User: How can a small protein grip a site that mixes exposed hydrophobic side chains, charges and backbone groups that water could just as well satisfy? The target is a soluble P-type ATPase from Nautiliaceae, and the design is an 88-residue minibinder.

Target: MKLEIQNVGTIEIKNIVLDFNGTIAKDGRVYEEIKDKIIKLAKNFDIYVLTSDTHGNAKKELSELPVKLQILKTSNHTEEKKEFVENLKNTFAVGNGSNDSLMLKVADIGVCVINDEGVSSKSIINCDILCKSIIDALNLLEYPKRIVATLRG

Starting binder: SKERIEKSIKIIEEILKILKKSKEPKVKREEVVKKLEELKKEFPEIRPSEKYLRWIYKWYKESDEELVDKEKVKKQLEFLKKELKKLQ

Folding the sequences together gives this model.
Amino acid sequence: MKLEIQNVGTIEIKNIVLDFNGTIAKDGRVYEEIKDKIIKLAKNFDIYVLTSDTHGNAKKELSELPVKLQILKTSNHTEEKKEFVENLKNTFAVGNGSNDSLMLKVADIGVCVINDEGVSSKSIINCDILCKSIIDALNLLEYPKRIVATLRG
Amino acid sequence: SKERIEKSIKIIEEILKILKKSKEPKVKREEVVKKLEELKKEFPEIRPSEKYLRWIYKWYKESDEELVDKEKVKKQLEFLKKELKKLQ
């Protein structure tokens, strides 16, 4: 997907990067209303979900969805998420926690979501777009004119 | 900081002055990248203007073209200057 922002230029998005807890999941369960949206978006994007998944819950919750689970391997999740997004390139990243703040900063488009479990002030500061919910964030990719209208000067 | 905003505006104005003196329709991409790197060092970390610079820089940095459109570069720099002035 290519976005043209007036006086800036073209932004290309190929990859969606999602945090798990607090972003796509509440109490360890993926929001039911986003599952069909994820399936639809996977037709045009590569979708990654980042988590520590200490107990295998995320793997179970995501087993039926067309996503690539990326298990965080280090004790410094904030830096690890940042490096993943930087190396992947052409990213639309979504998060809510303090350990998402650097990946939102370095993504081509960083989206912070409030959802039901709270949102970090660090991620609000570092994001490009703040959304009330994960469904509103994912809808930006279905209706990309909303991204252009929000980001243009 | 006010000092970084003023310094960034001065850097942009210097680049624009150089570009306006050239009669060529295109400029070396590599030179644009070098000037944008200088600007990035001083540019305030304030959104959305900082993000606009990062998108502009990424496009030129990652392009394979040897030459780029001078007028496009000028418009992008004028836009960044306008955004910085909003912060004053």

Advisor: It has to repay the cost of displacing water with matching shape and chemistry. This binder meets the target through a loop and helices 3 and 4. All structures and effects here are model predictions, untested by experiment. Each round mutates the binder and is compared with the baseline, the best design so far.

User: What comes of I to L at position 56, in helix 3, with E to K at position 83, in helix 4?

Advisor: Predicted affinity decreases sharply. Binder I56 rests against target V8, which leucine only grazes. Position 83 goes from no stable contact to brushing target G153, and binder Y52 loses its hydrogen bond to that residue's backbone. Leucine's different branching may fit poorly, but either mutation could be responsible.

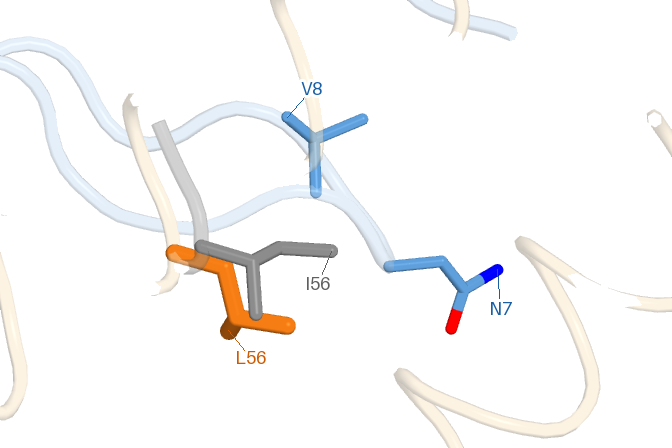
I to L at position 56 is shown near target N7 and V8, with the old side chain gray, the new one orange and target residues blue. Dashes in these pictures mark polar contacts in a single prediction; the text counts only contacts that most of the models share.

User: And I to G at position 46, in the loop, with R to N at position 54, in helix 3?

Advisor: The pair is expected to reduce affinity greatly. Binder R54 hydrogen-bonds to the backbone of target K105, while the shorter asparagine holds nothing steadily. Binder Y52 again loses its bond to target G153. Position 46 has no lasting contact either way, though glycine could contribute by loosening the loop.

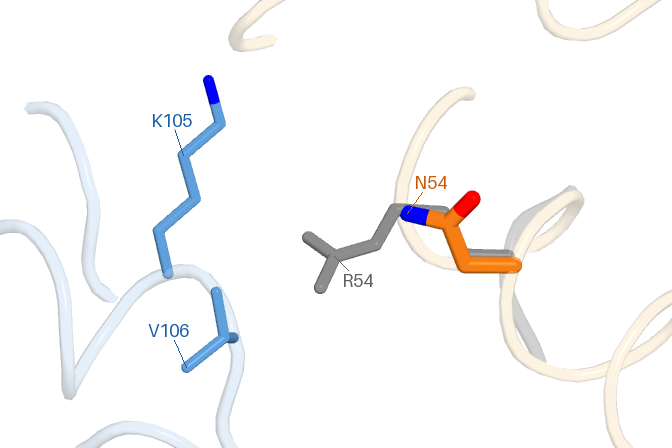
R to N at position 54 appears beside target K105 and V106.

User: What about F to T at position 79, in helix 4?

Advisor: There is a large decrease in predicted affinity. The phenylalanine lies against target N7, V8 and G153. Threonine trades that packing for a hydrogen bond to the N7 backbone, apparently poor compensation for a broad nonpolar surface.

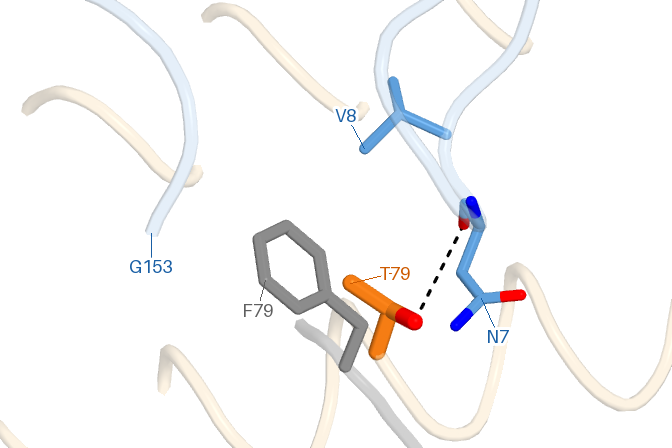
F to T at position 79 is drawn with target N7, V8 and G153.

User: Suppose helix 3 takes R to F at position 54 and K to Y at position 58.

Advisor: Predicted affinity decreases steeply. The original residues supply a hydrogen bond to the backbone of target K105 and a salt bridge to target D108. The variant cannot be placed reliably, so its contacts are unknown, but neutral aromatics plausibly suit this polar patch less than flexible cations do.

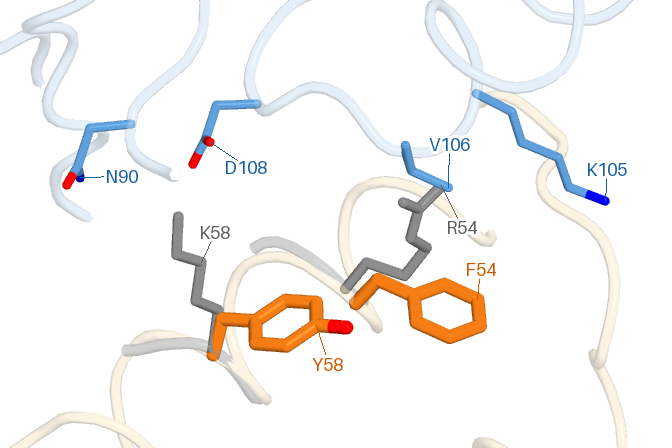
R to F at position 54 and K to Y at position 58 are overlaid on the baseline pose near target K105 and D108.

User: How does Y to H at position 52, also in helix 3, fare?

Advisor: It is expected to reduce affinity. Tyrosine touches target V8 and hydrogen-bonds to the backbones of target L151 and G153. Histidine keeps all but the G153 bond, probably because it is shorter. New contacts from binder R47 to target C127 and binder K51 to target D108 do not make up the difference.

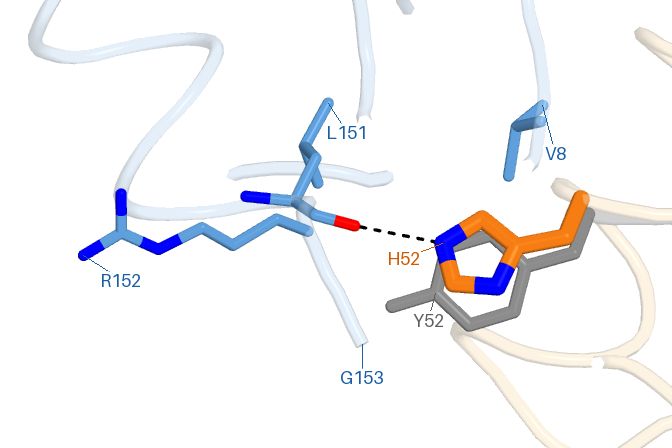
Y to H at position 52 is shown with target V8, L151 and G153.

User: What does R to K at position 54 do?

Advisor: Predicted affinity is essentially unchanged, and the baseline keeps arginine. Lysine preserves the backbone bond to target K105, adds others to target V106 and A107, and leans against V106. Either cation seems to serve, and extra contacts need not bring a gain.

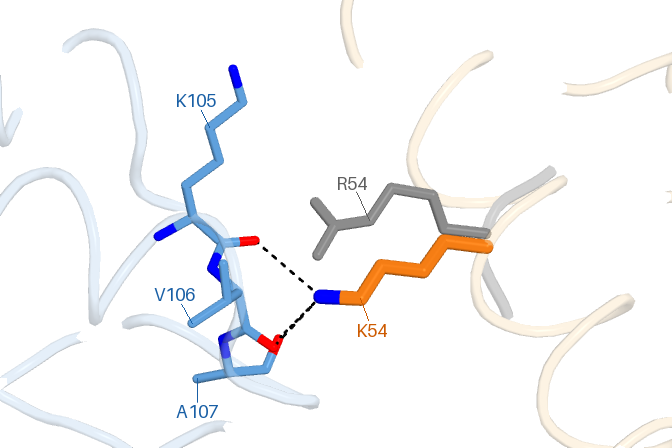
R to K at position 54 appears with target K105, V106 and A107.

User: And F to Q at position 79?

Advisor: Predicted affinity decreases. Glutamine still meets target N7 but gives up V8 and G153, and binder K51 loses its backbone bond to target D108. A flexible amide probably covers this patch less well than a ring.

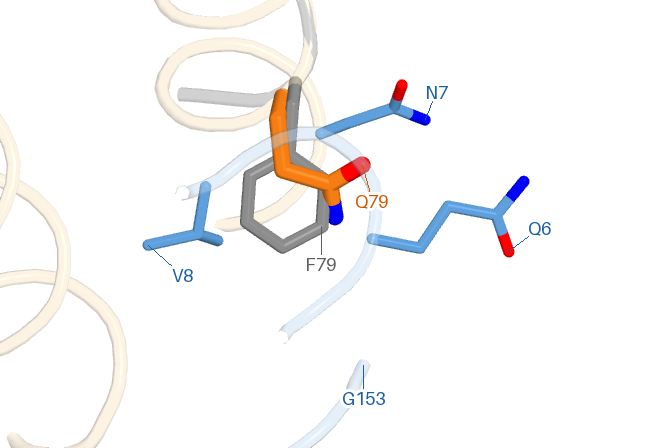
F to Q at position 79 is drawn near target N7, V8 and G153.

User: What happens with W to R at position 55, in helix 3?

Advisor: A large reduction in affinity is expected. Tryptophan nestles among target I5, V8, I11 and L151 and hydrogen-bonds to the backbone of target D108. The arginine variant has no dependable bound arrangement, perhaps because burying a charge in that hydrophobic cluster is costly.

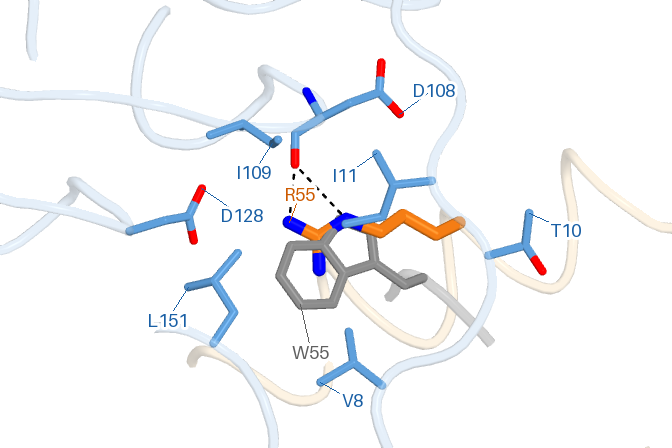
W to R at position 55 is shown among target V8, I11, D108 and L151.

User: How about K to E at position 51, a helical turn earlier?

Advisor: Predicted affinity decreases greatly. Lysine lies against target D128, forms a salt bridge with it, and bonds to the backbones of target A107 and D108. The variant's placement is uncertain, but glutamate cannot donate those hydrogen bonds and would likely repel the aspartate.

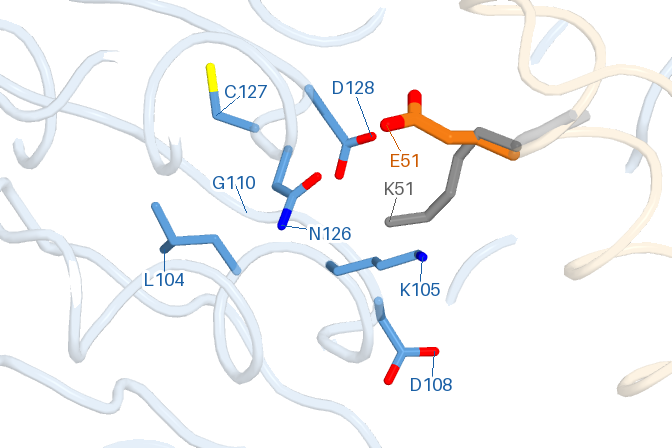
K to E at position 51 is superimposed on the baseline pose near target D108 and D128.

User: What if W to R at position 55 comes with F to I at position 79?

Advisor: Together they are expected to reduce affinity severely. Both aromatic rings that contact target V8 are gone, and no trustworthy pose emerges. The arginine alone already causes a large predicted loss, so this round says little about isoleucine.

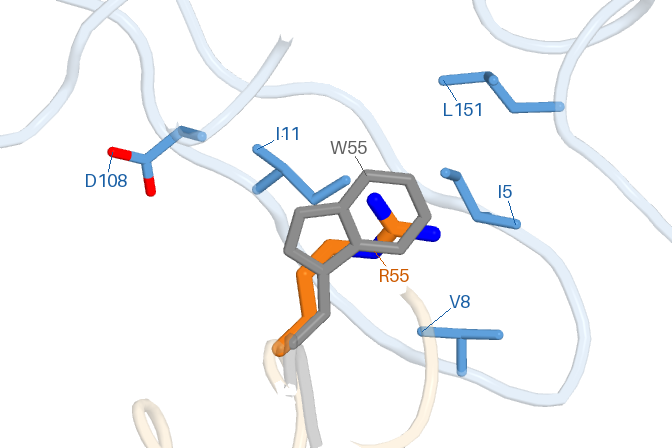
W to R at position 55 is laid onto the baseline pose beside target I5, V8, I11 and L151.

User: What follows from W to N at position 59, in helix 3?

Advisor: Predicted affinity increases, and this variant becomes the baseline. The tryptophan only skims target T10, whereas asparagine sits against it and hydrogen-bonds to its backbone. A compact amide seems better matched to this strand than a bulky, largely unused ring.

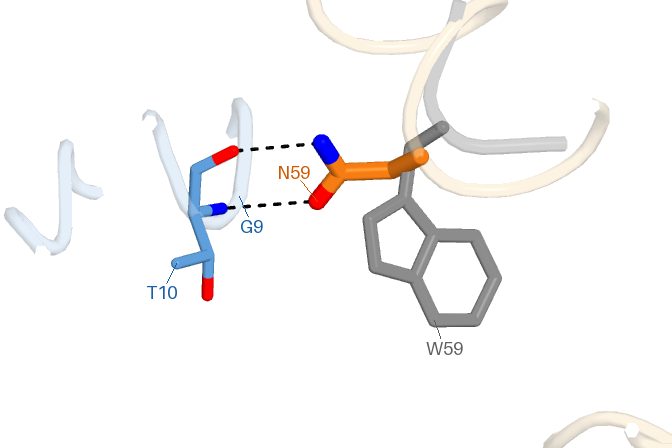
W to N at position 59 appears beside target G9 and T10.

User: On that baseline, what about K to L at position 51 with N to S at position 59?

Advisor: The decrease in predicted affinity is large. Leucine touches target D128 and L151 but loses lysine's salt bridge to D128 and backbone bond to target A107. Serine lets go of target T10. Both losses may matter, and the round does not separate them.

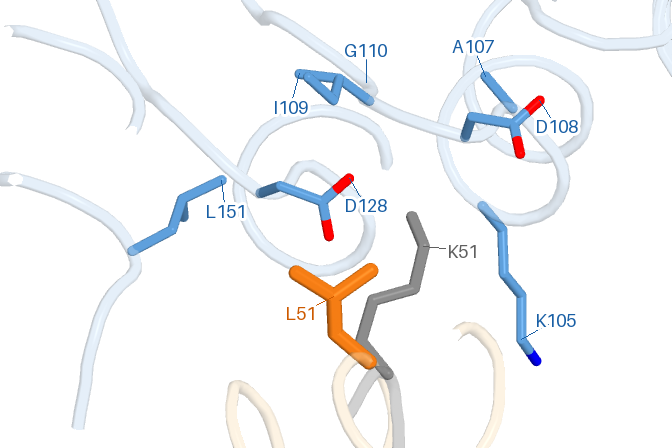
K to L at position 51 is shown with target A107, D128 and L151.

User: And K to S at position 58?

Advisor: This is expected to reduce affinity. The salt bridge to target D108 disappears, and serine finds no stable partner, presumably being too short as well as uncharged.

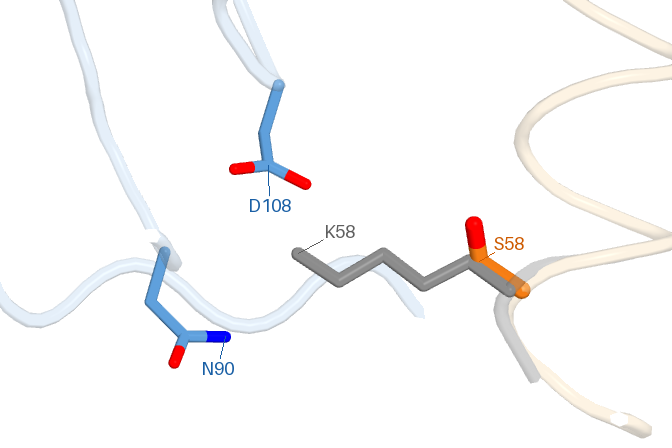
K to S at position 58 is drawn near target N90 and D108.

User: What does E to D at position 45 do in the loop?

Advisor: Predicted affinity stays about level, so glutamate remains. Either acid forms a salt bridge with target K105, suggesting that length matters little. Binder R47 loses its backbone bond to that lysine and sits near its positive charge, with no evident net cost.

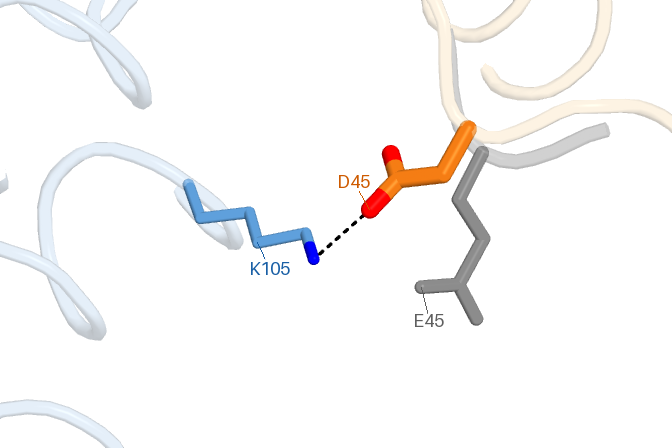
E to D at position 45 appears with target K105.

User: How does F to N at position 79 compare?

Advisor: Predicted affinity decreases. Like glutamine, asparagine retains target N7 but loses V8 and G153, again suggesting that the ring's breadth is useful. Binder R47 also drops its backbone bond to target K105.

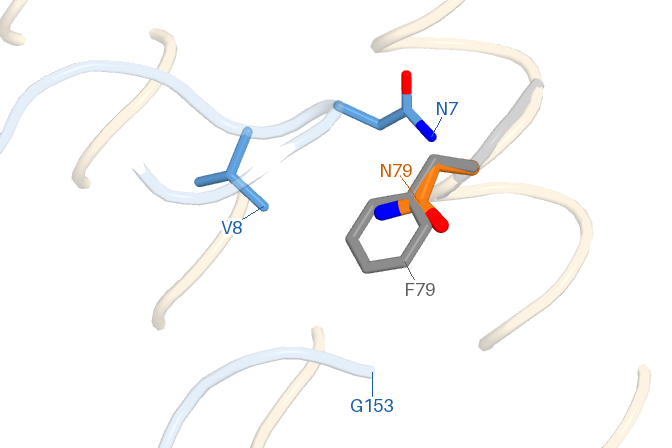
F to N at position 79 is shown beside target N7, V8 and G153.

User: What about R to K at position 54 with W to V at position 55?

Advisor: The pair is expected to enhance affinity, and both mutations enter the baseline. Lysine keeps the backbone bond to target K105. Valine retains target V8 and I11 and adds G9, while giving up L151 and the D108 backbone bond. Binder Y52 now settles against target L151, so a smaller hydrophobic neighbor may allow a snugger fit. Lysine's earlier neutrality hints that valine matters, but that comparison uses a different baseline, and valine never appears alone.

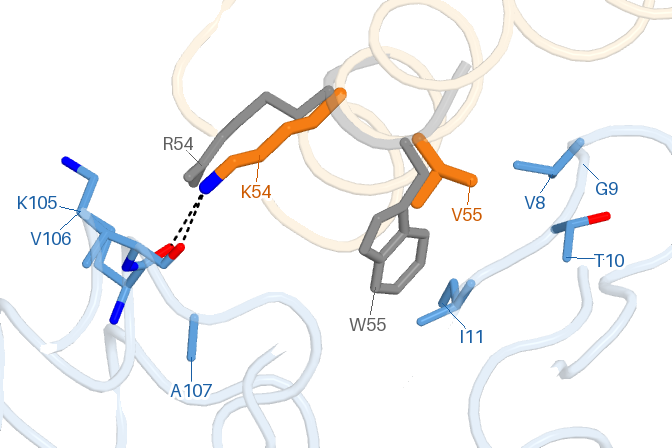
W to V at position 55 and R to K at position 54 are drawn with target V8, G9, I11 and K105.

User: And K to R at position 51?

Advisor: Little change in affinity is predicted, and lysine stays. Arginine keeps the packing and salt bridge with target D128 and the backbone bonds to target A107 and D108, adding some packing against D108. A long, positive hydrogen-bond donor appears to be what counts.

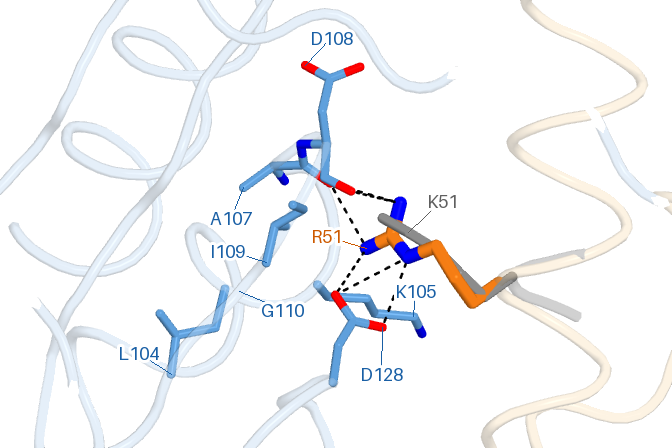
K to R at position 51 is shown among target A107, D108 and D128.

User: Which design comes out best overall?

Advisor: The one carrying R to K at position 54, W to V at position 55 and W to N at position 59. Its predicted affinity exceeds the starting binder's, and its interface is modelled with confidence.

Final binder: SKERIEKSIKIIEEILKILKKSKEPKVKREEVVKKLEELKKEFPEIRPSEKYLKVIYKNYKESDEELVDKEKVKKQLEFLKKELKKLQ

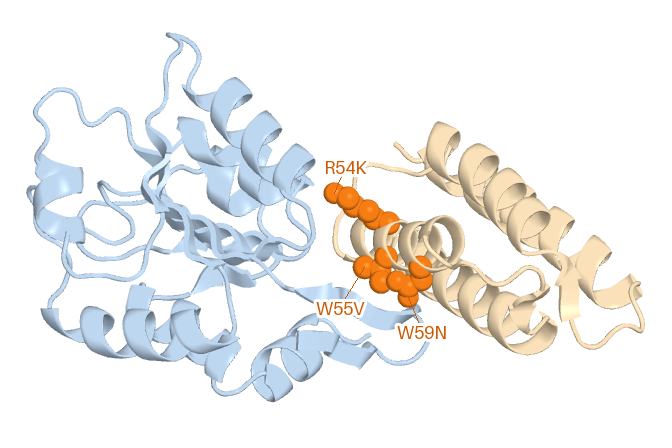
The whole final complex shows the target in pale blue and the binder in pale orange, with side chains that differ from the start as orange spheres.

User: So what does this target want from a binder?

Advisor: The predictions favor hydrophobic coverage around target V8, I11 and L151, flanked by well-placed polar groups. On the binder, that means a nonpolar residue at 55, where valine suffices alongside K54, a broad ring at 79, and tyrosine at 52 to combine packing with backbone hydrogen bonds. Isoleucine is the safer choice at 56, though that evidence comes from a paired mutation.

On the polar side, they favor lysine or arginine at binder positions 51 and 54, facing target D128 and the backbone from K105 to D108. Binder K58 pairs with target D108, binder N59 engages target T10, and either acid at binder position 45 meets target K105.

They disfavor reversing the charge at binder position 51, putting arginine at 55, shortening 52 to histidine or 58 to serine, and replacing the ring at 79 with a smaller polar group. Every variant that removes the positive charge at 51 or 54 also fares poorly, although the neutral replacements all come with a second mutation.